The surface this nanobody covers is a helical face of a hemerythrin domain-containing protein from a Tissierellia bacterium, where exposed hydrophobic side chains lie among charged and polar ones. Every structure and binding outcome here comes from computation, and none has been measured.

The target sequence is MNISNLTRQHEEIRACMDNVLNYISKNNLADSAADIAKELNMLAGKLKIHLISENDFLYPDLLKSSNLKVKELAEAYMDEMTSIGDKFMKYKDNYNTKTKIESNVDAFIRDTKETFQLLEVRLNKEDKELYPKL

The starting nanobody is QVQLVESGGGSVQAGGSLRLSCAASGYTSSIRSTAWFRQAPGKGDERVAVITKFGLFTNYADSVKGRFTISQDNAKNTVYLQMNSLKPEDTALYYCASSDTMDIGGDFDNWGQGTQVTVSS

The predicted pose of the binder on its target:
Amino acid sequence: MNISNLTRQHEEIRACMDNVLNYISKNNLADSAADIAKELNMLAGKLKIHLISENDFLYPDLLKSSNLKVKELAEAYMDEMTSIGDKFMKYKDNYNTKTKIESNVDAFIRDTKETFQLLEVRLNKEDKELYPKL
Amino acid sequence: QVQLVESGGGSVQAGGSLRLSCAASGYTSSIRSTAWFRQAPGKGDERVAVITKFGLFTNYADSVKGRFTISQDNAKNTVYLQMNSLKPEDTALYYCASSDTMDIGGDFDNWGQGTQVTVSS
């Protein structure tokens, strides 16, 4: 498995998240809501590809690892990442159009903070704890 | 590759205010979160406040909530800590740190040298 491809996928996901957060920080959601929805759909696609890369190709090999720490991390992270992916897709479906975002801006901002923090924490665990051991 | 320089420390009487600055230079595009820490004499480090690159995520220690405010000026690559209603217990070396992630519960990669804040009763 090529870890550099996985790391690149993490940075692409972070770039999409950063674009959404930057739009929110400009404090004019009416002008940005369509662009935000486009970024969320793109982010969903990149996350799906990343989950396939990890769940179908990385984690199965790591679950067989003779390195007990790597095996333990893989067991914990695989289940967690599937759950995070499912939560993200529900969030994306709630906000994947301009109209949906504008219909409840406070909920959108709150849900974005919660969802993006969860994803960032999970990506950081892989970058800092798992990938360096491989 | 990221250098952090604090300023704005000094002595003030209880009830007073100070504003600290954390100026970043070097590879500042890599910074995704910045935090203020303090170390009081004989105590361990305490994270006082943290802010993420776009300002949406902030967090404060319970000991300073309502009195301290973290903010940023992206054009100047500077993060501020406004400290109001200062108490003698706030006396500490204050220093900033930065991270390449917006995971505010994670570790910080770059550290400043600090600026002393002394609050007299």

Residues are numbered sequentially along each chain, without an antibody numbering scheme. In the starting model, the binder's CDR2 loop lays Phe54, Leu56 and Phe57 over the region around the target's Leu21, Ile24 and Lys113. CDR3 runs across the target's Glu120, Val121, Asn124 and Lys128, while Arg32 in CDR1 forms salt bridges with the target's Asp18 and Glu120. Each round makes one mutation in the current lead, which begins as this starting design.

## Round 1: Thr101 to Asn

The binder's Thr101, in CDR3, hydrogen bonds to the target's Glu120 and rests against Asn124. Is Thr101 to Asn predicted to be better, worse or the same for binding?

Much worse, and the variant has no reliable modelled position on the target. Asparagine is also polar, but it may be a poor substitute for threonine's compact, branched shape.

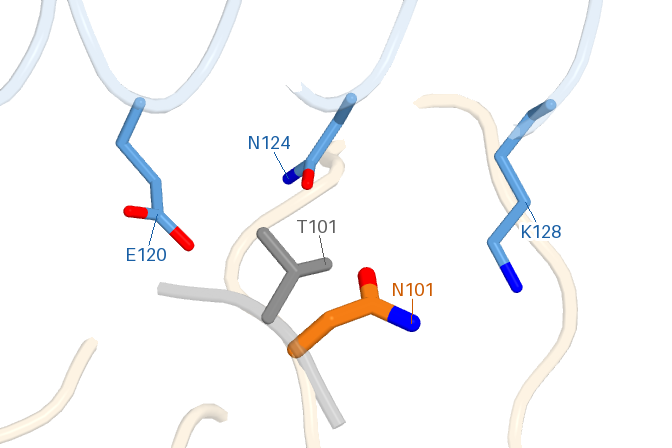
Thr101 to Asn near Glu120, Asn124 and Lys128, with the old side chain gray, the new one orange and the target's residues blue. These views use one predicted model apiece and draw its polar contacts as dashes; some don't hold up in repeat predictions, and the text doesn't count them.

## Round 2: Phe57 to His

In CDR2, Phe57 sets its ring against the target's Leu21 and Lys113. If only predicted gains in binding earn a place, does Phe57 to His qualify?

It doesn't. Predicted binding drops sharply, and no convincing complex emerges. A smaller, more polar ring is probably a poor partner for leucine and the hydrocarbon stem of lysine.

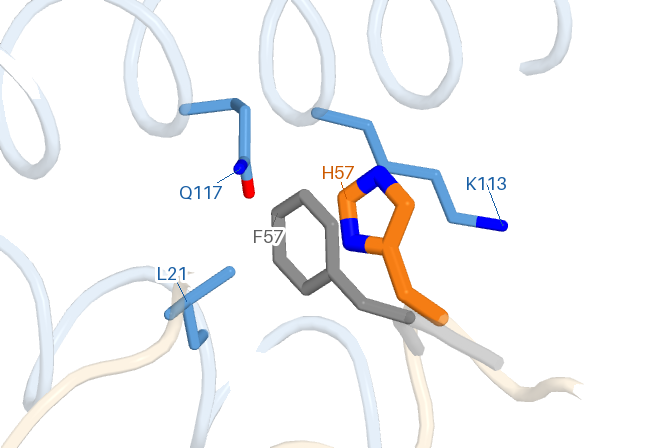
Phe57 to His beside the target's Leu21, Lys113 and Gln117.

## Round 3: Asp103 to His

The binder's Asp103, in CDR3, lies against the target's Glu120, Val121 and Asn124, hydrogen bonding to the last. At a best estimate, does Asp103 to His strengthen, weaken or preserve binding?

It weakens it greatly, by this estimate. The binder's placement becomes uncertain, so we can only suspect that a ring cannot fill the role of the short carboxylate.

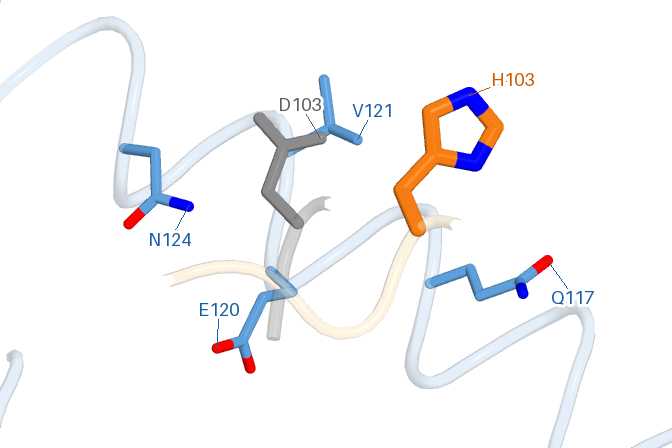
Asp103 to His with the target's Gln117, Glu120, Val121 and Asn124.

## Round 4: Leu56 to Val

CDR2's Leu56 touches the target's Ile24 and Lys113, and also makes a backbone hydrogen bond to that lysine. Is Leu56 to Val predicted to strengthen or weaken binding?

It is predicted to strengthen it, and the variant becomes the current lead. Valine keeps those contacts and adds the target's Leu21 and Ser25, perhaps because a shorter, branched side chain lets the loop settle closer.

CDR3 shifts too. Met102 gains a backbone hydrogen bond to the target's Gln117, while Thr101 loses its bond to Glu120 and Asp103 packs less against Asn124.

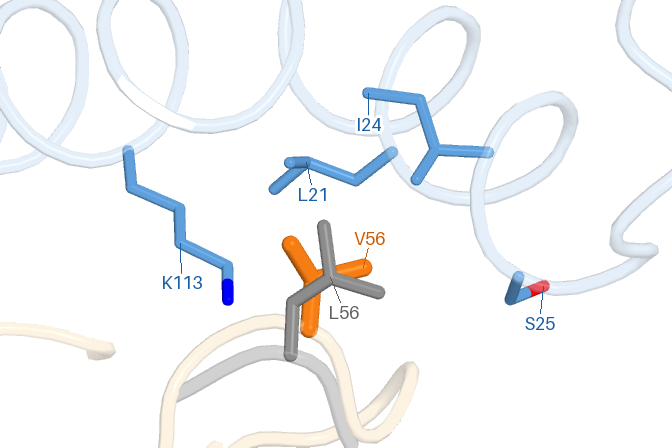
Leu56 to Val among the target's Leu21, Ile24, Ser25 and Lys113.

## Round 5: Phe57 to Trp

In the current lead, Phe57 contacts the target's Leu21, Lys113 and Gln117. Does Phe57 to Trp come out better, worse or the same in predicted binding?

Far better, so tryptophan joins Val56 in the current lead. It retains phenylalanine's partners, reaches the target's Phe116 and hydrogen bonds to the backbone of Lys113. The broader ring system probably helps by covering more hydrophobic surface. Histidine could also donate a hydrogen bond, so its poor showing suggests that a donor alone is not enough.

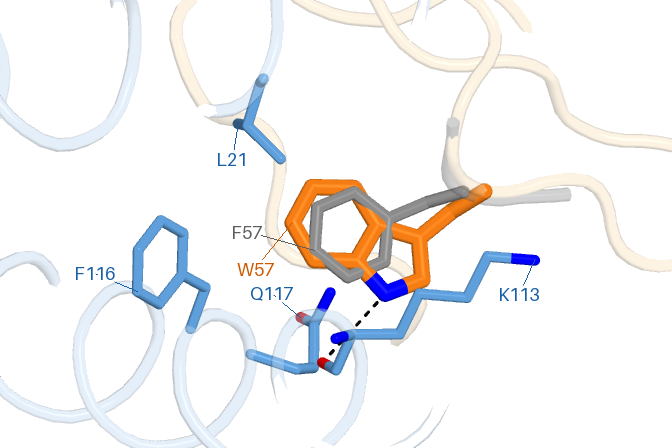
Phe57 to Trp against the target's Leu21, Lys113, Phe116 and Gln117.

## Round 6: Trp57 to Val

The binder's Trp57 now spans the target's Leu21, Lys113, Phe116 and Gln117. On a budget that covers only expected improvements, does Trp57 to Val make the cut?

It doesn't. Expected binding falls steeply, with no dependable docked arrangement. Valine is hydrophobic, but it is probably too short to cover this patch.

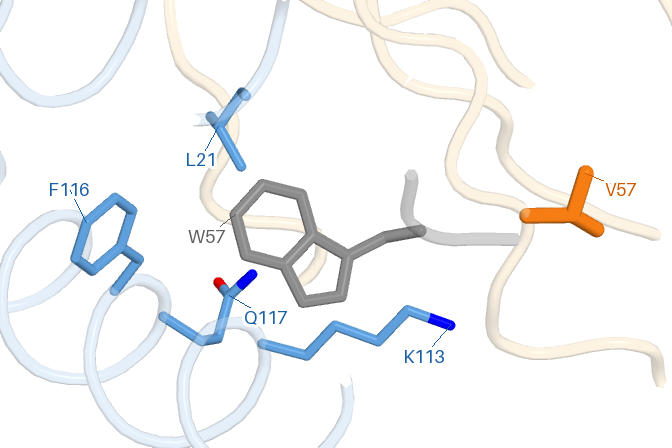
Trp57 to Val, laid onto the earlier design's pose, with the target's Leu21, Lys113, Phe116 and Gln117.

## Round 7: Asp103 to Thr

At this stage, the binder's Asp103 leans on the target's Val121. Would we expect Asp103 to Thr to strengthen, weaken or preserve binding?

The estimate is that it weakens it. Threonine only grazes the target's Gln117, and the neighboring binder residue, Met102, loses its backbone hydrogen bond to that glutamine. Aspartate may be helping to hold the loop in shape.

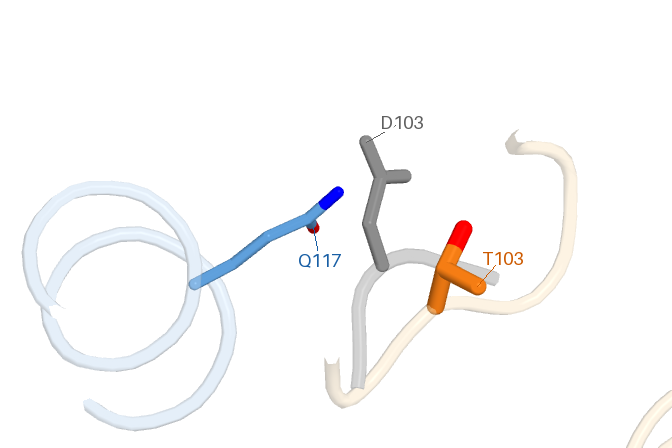
Asp103 to Thr near the target's Gln117, with the old binder laid onto the new pose.

## Round 8: Val56 to Gln

The binder's Val56 nestles against the target's Leu21, Ile24 and Lys113, with a backbone hydrogen bond to the lysine. Does the prediction for Val56 to Gln point to stronger or weaker binding?

Much weaker, and the model cannot place the binder with confidence. A polar amide likely pays a price for giving up water beside leucine and isoleucine, which offer it no side-chain hydrogen bonds.

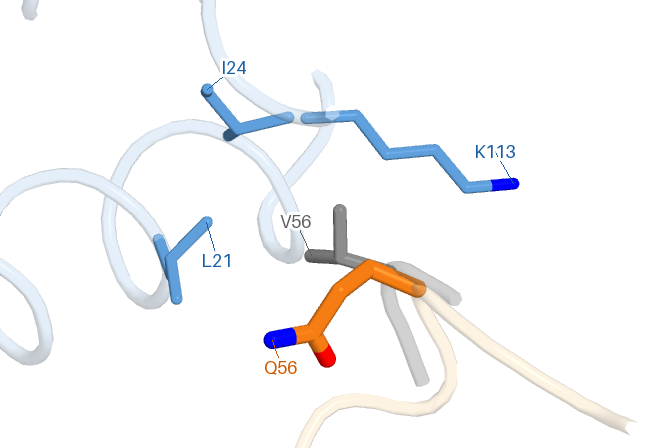
Val56 to Gln next to the target's Leu21, Ile24 and Lys113.

## Round 9: Asp103 to Gly

Asp103 to Gly removes the binder side chain that meets the target's Val121. Is modelled binding better, worse or the same?

Far worse, with no trustworthy binding geometry. Glycine gives up the contact and may also make CDR3 too flexible.

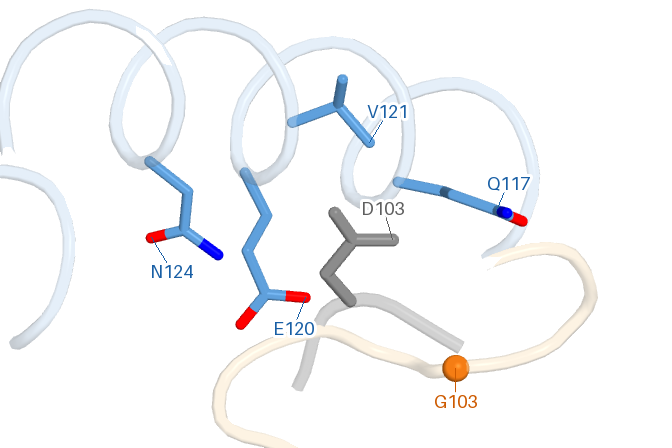
Asp103 to Gly with the target's Gln117, Glu120, Val121 and Asn124.

## Round 10: Thr101 to Leu

In the current lead, Thr101 rests on the target's Asn124. Does Thr101 to Leu qualify as a predicted improvement?

It doesn't, as computed binding goes down a long way. Leucine reaches the target's Glu120, Val121 and Asn124. The binder also gains a salt bridge from Lys53 to Asp18 and a backbone hydrogen bond from Asp100 to Asn124.

However, Val56 comes away from the target's Lys113, and both Val56 and Trp57 lose their hydrogen bonds to it. The changed fit in CDR3 seems to shift the binder at CDR2's expense.

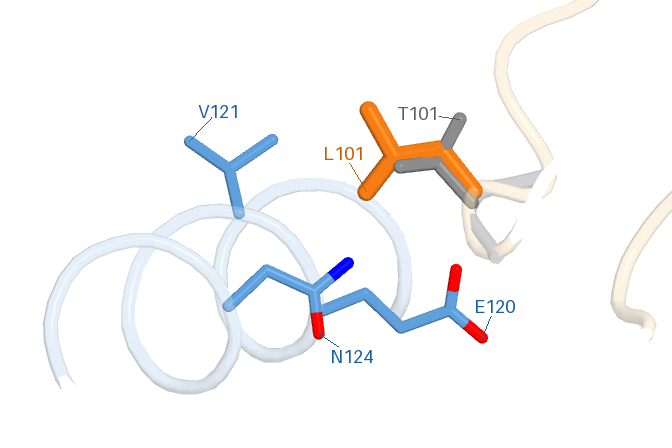
Thr101 to Leu by the target's Glu120, Val121 and Asn124, with the old binder laid onto the new pose.

## Round 11: Asp103 to Ser

Asp103 to Ser puts a small hydroxyl side chain where the binder touches the target's Val121. By the computed estimate, is binding strengthened, weakened or preserved?

Greatly weakened. Serine merely brushes the target's Gln117, Glu120, Val121 and Asn124. As with threonine, Met102 loses its backbone hydrogen bond to Gln117, which again suggests that aspartate supports the surrounding loop.

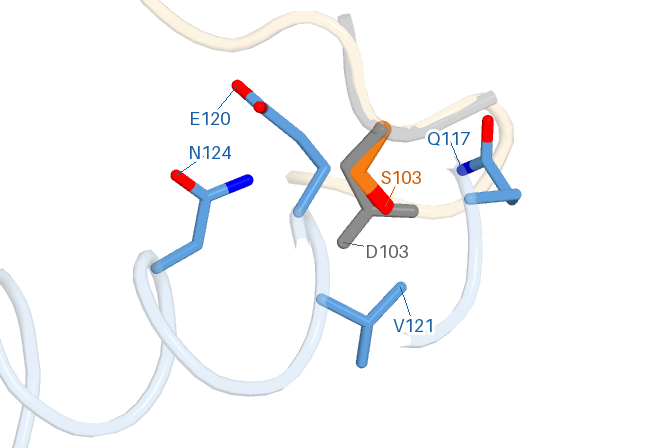
Asp103 to Ser facing the target's Gln117, Glu120, Val121 and Asn124.

## Round 12: Ile104 to His

Further along CDR3, Ile104 makes a backbone hydrogen bond to the target's Gln117. Is Ile104 to His predicted to tighten or loosen binding?

It is predicted to loosen it a great deal. Histidine lies against Gln117, but the backbone bonds to that residue from both position 104 and Met102 disappear. Asp103 regains its hydrogen bond to the target's Asn124, which apparently cannot make up for the disturbed loop.

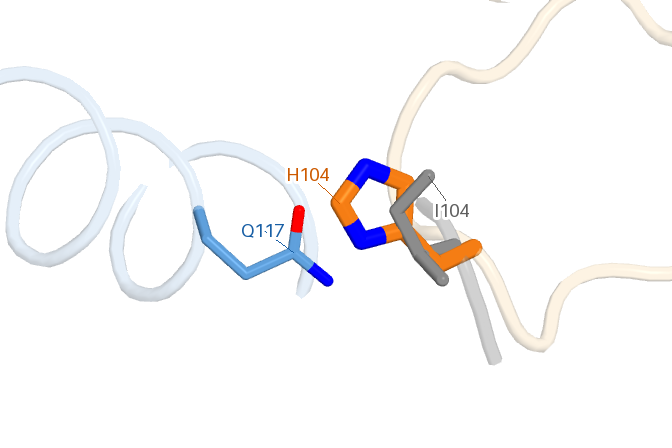
Ile104 to His beside the target's Gln117.

## Round 13: Phe54 to Leu

CDR2's Phe54 covers the target's Asp18, Leu21 and Asn22. Is Phe54 to Leu expected to bind better, worse or the same?

Much worse, and no well-defined complex is found. Leucine is still hydrophobic, so the missing ingredient may be the broad, flat face of the ring.

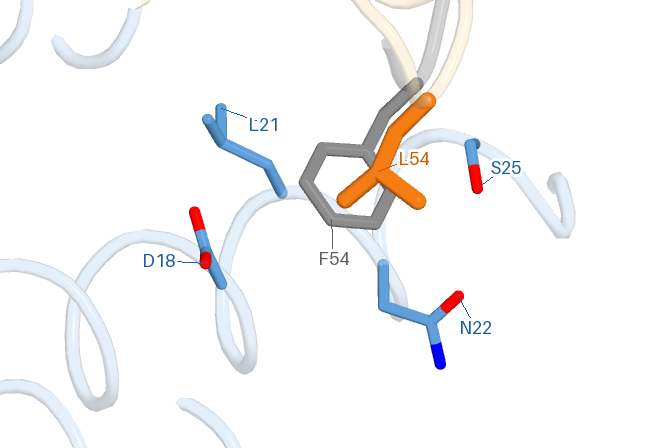
Phe54 to Leu over the target's Asp18, Leu21, Asn22 and Ser25.

## Round 14: Thr101 to Asn

This mutation returns in a binder carrying Val56 and Trp57, where Thr101 contacts the target's Asn124. With room only for predicted gains, does Thr101 to Asn qualify here?

It doesn't, because predicted binding falls heavily. Asparagine only skims the target's Glu120, Val121 and Asn124. Elsewhere, Val56 picks up Ser25, Trp57 picks up Thr112, and Asp100 gains a backbone hydrogen bond to Asn124.

Yet the same CDR2 links to the target's Lys113 vanish as with leucine. Seeing this with both a polar and a nonpolar replacement suggests that threonine's shape helps seat the binder.

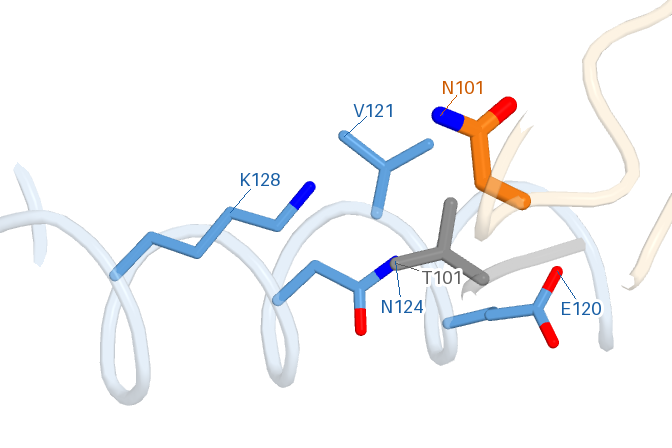
Thr101 to Asn with the target's Glu120, Val121, Asn124 and Lys128.

## Round 15: Met102 to Tyr

The binder's Met102 contacts the target's Leu21 and Glu120, with backbone hydrogen bonds to Gln117 and Glu120. What is the best estimate for Met102 to Tyr: stronger, weaker or unchanged binding?

Stronger, by this estimate, and tyrosine enters the current lead. It keeps those interactions, reaches the target's Met17 and hydrogen bonds to Asp18. A ring with a polar tip plausibly suits a hydrophobic patch bordered by an acid.

The binder's Arg32 also gains a salt bridge to Glu11 and contact with Arg14, and Thr101 meets Glu120. Trp57 loses its hydrogen bond to the target's Lys113, so that bond appears dispensable.

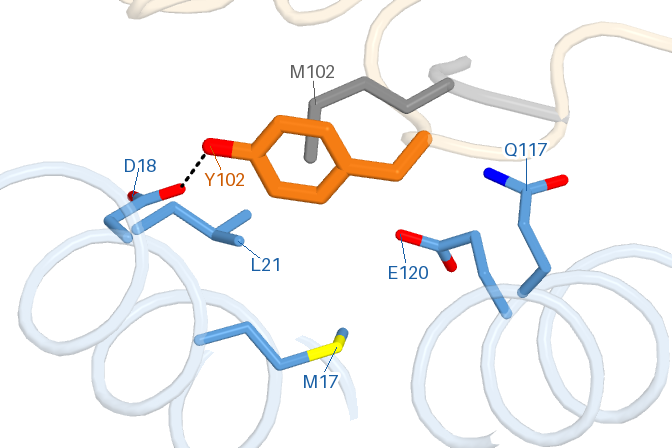
Met102 to Tyr among the target's Met17, Asp18, Leu21, Gln117 and Glu120.

## Round 16: Val56 to Ile

In the tyrosine-bearing lead, Val56 touches the target's Leu21 and Lys113. Is Val56 to Ile predicted to strengthen or weaken binding?

Neither. Predicted binding stays about the same, and valine remains. Isoleucine adds contacts with the target's Ile24 and Ser25 for no clear gain. Both side chains branch next to the backbone, which may matter more here than length.

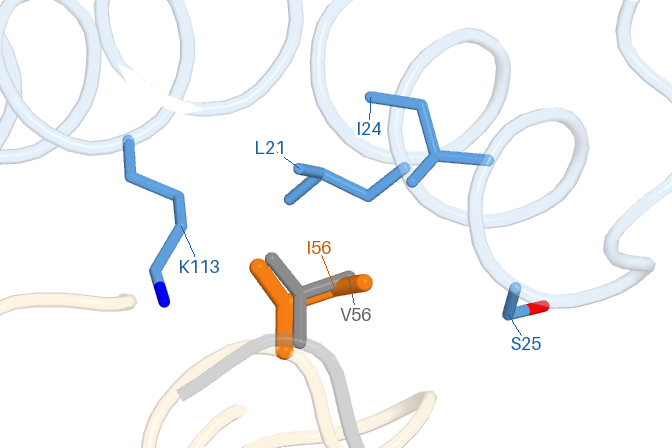
Val56 to Ile against the target's Leu21, Ile24, Ser25 and Lys113.

## What this target wants

The best design overall combines Leu56 to Val, Phe57 to Trp and Met102 to Tyr. It is predicted to bind far better than the start, with a confidently modelled interface.

Its sequence is QVQLVESGGGSVQAGGSLRLSCAASGYTSSIRSTAWFRQAPGKGDERVAVITKFGVWTNYADSVKGRFTISQDNAKNTVYLQMNSLKPEDTALYYCASSDTYDIGGDFDNWGQGTQVTVSS

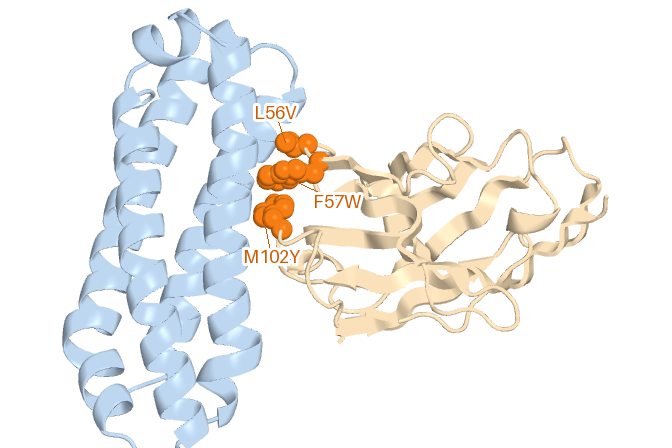
The whole final complex, with the target pale blue, the binder pale orange and the side chains that differ from the start as orange spheres.

The predictions favor surrounding the target's Leu21 with hydrophobic side chains, contributed by binder positions 54, 56, 57 and 102. They prefer phenylalanine to leucine at 54, and a branched valine or isoleucine at 56. Position 57 does best with tryptophan, large enough to reach the target's Phe116, and 102 with tyrosine, whose hydroxyl finds Asp18.

Around that core, they favor leaving the binder's Thr101, Asp103 and Ile104 alone, since every replacement tried lowers predicted binding. Salt bridges from the binder's Arg32 to Glu11 and Asp18, and from Asp109 to Lys128, complete the modelled interface, though neither binder position is varied.

The changes they disfavor are a polar side chain such as glutamine at 56, smaller side chains at 54 or 57, and CDR3 mutations that pull CDR2 off the target's Lys113 or break the backbone hydrogen bonds to Gln117.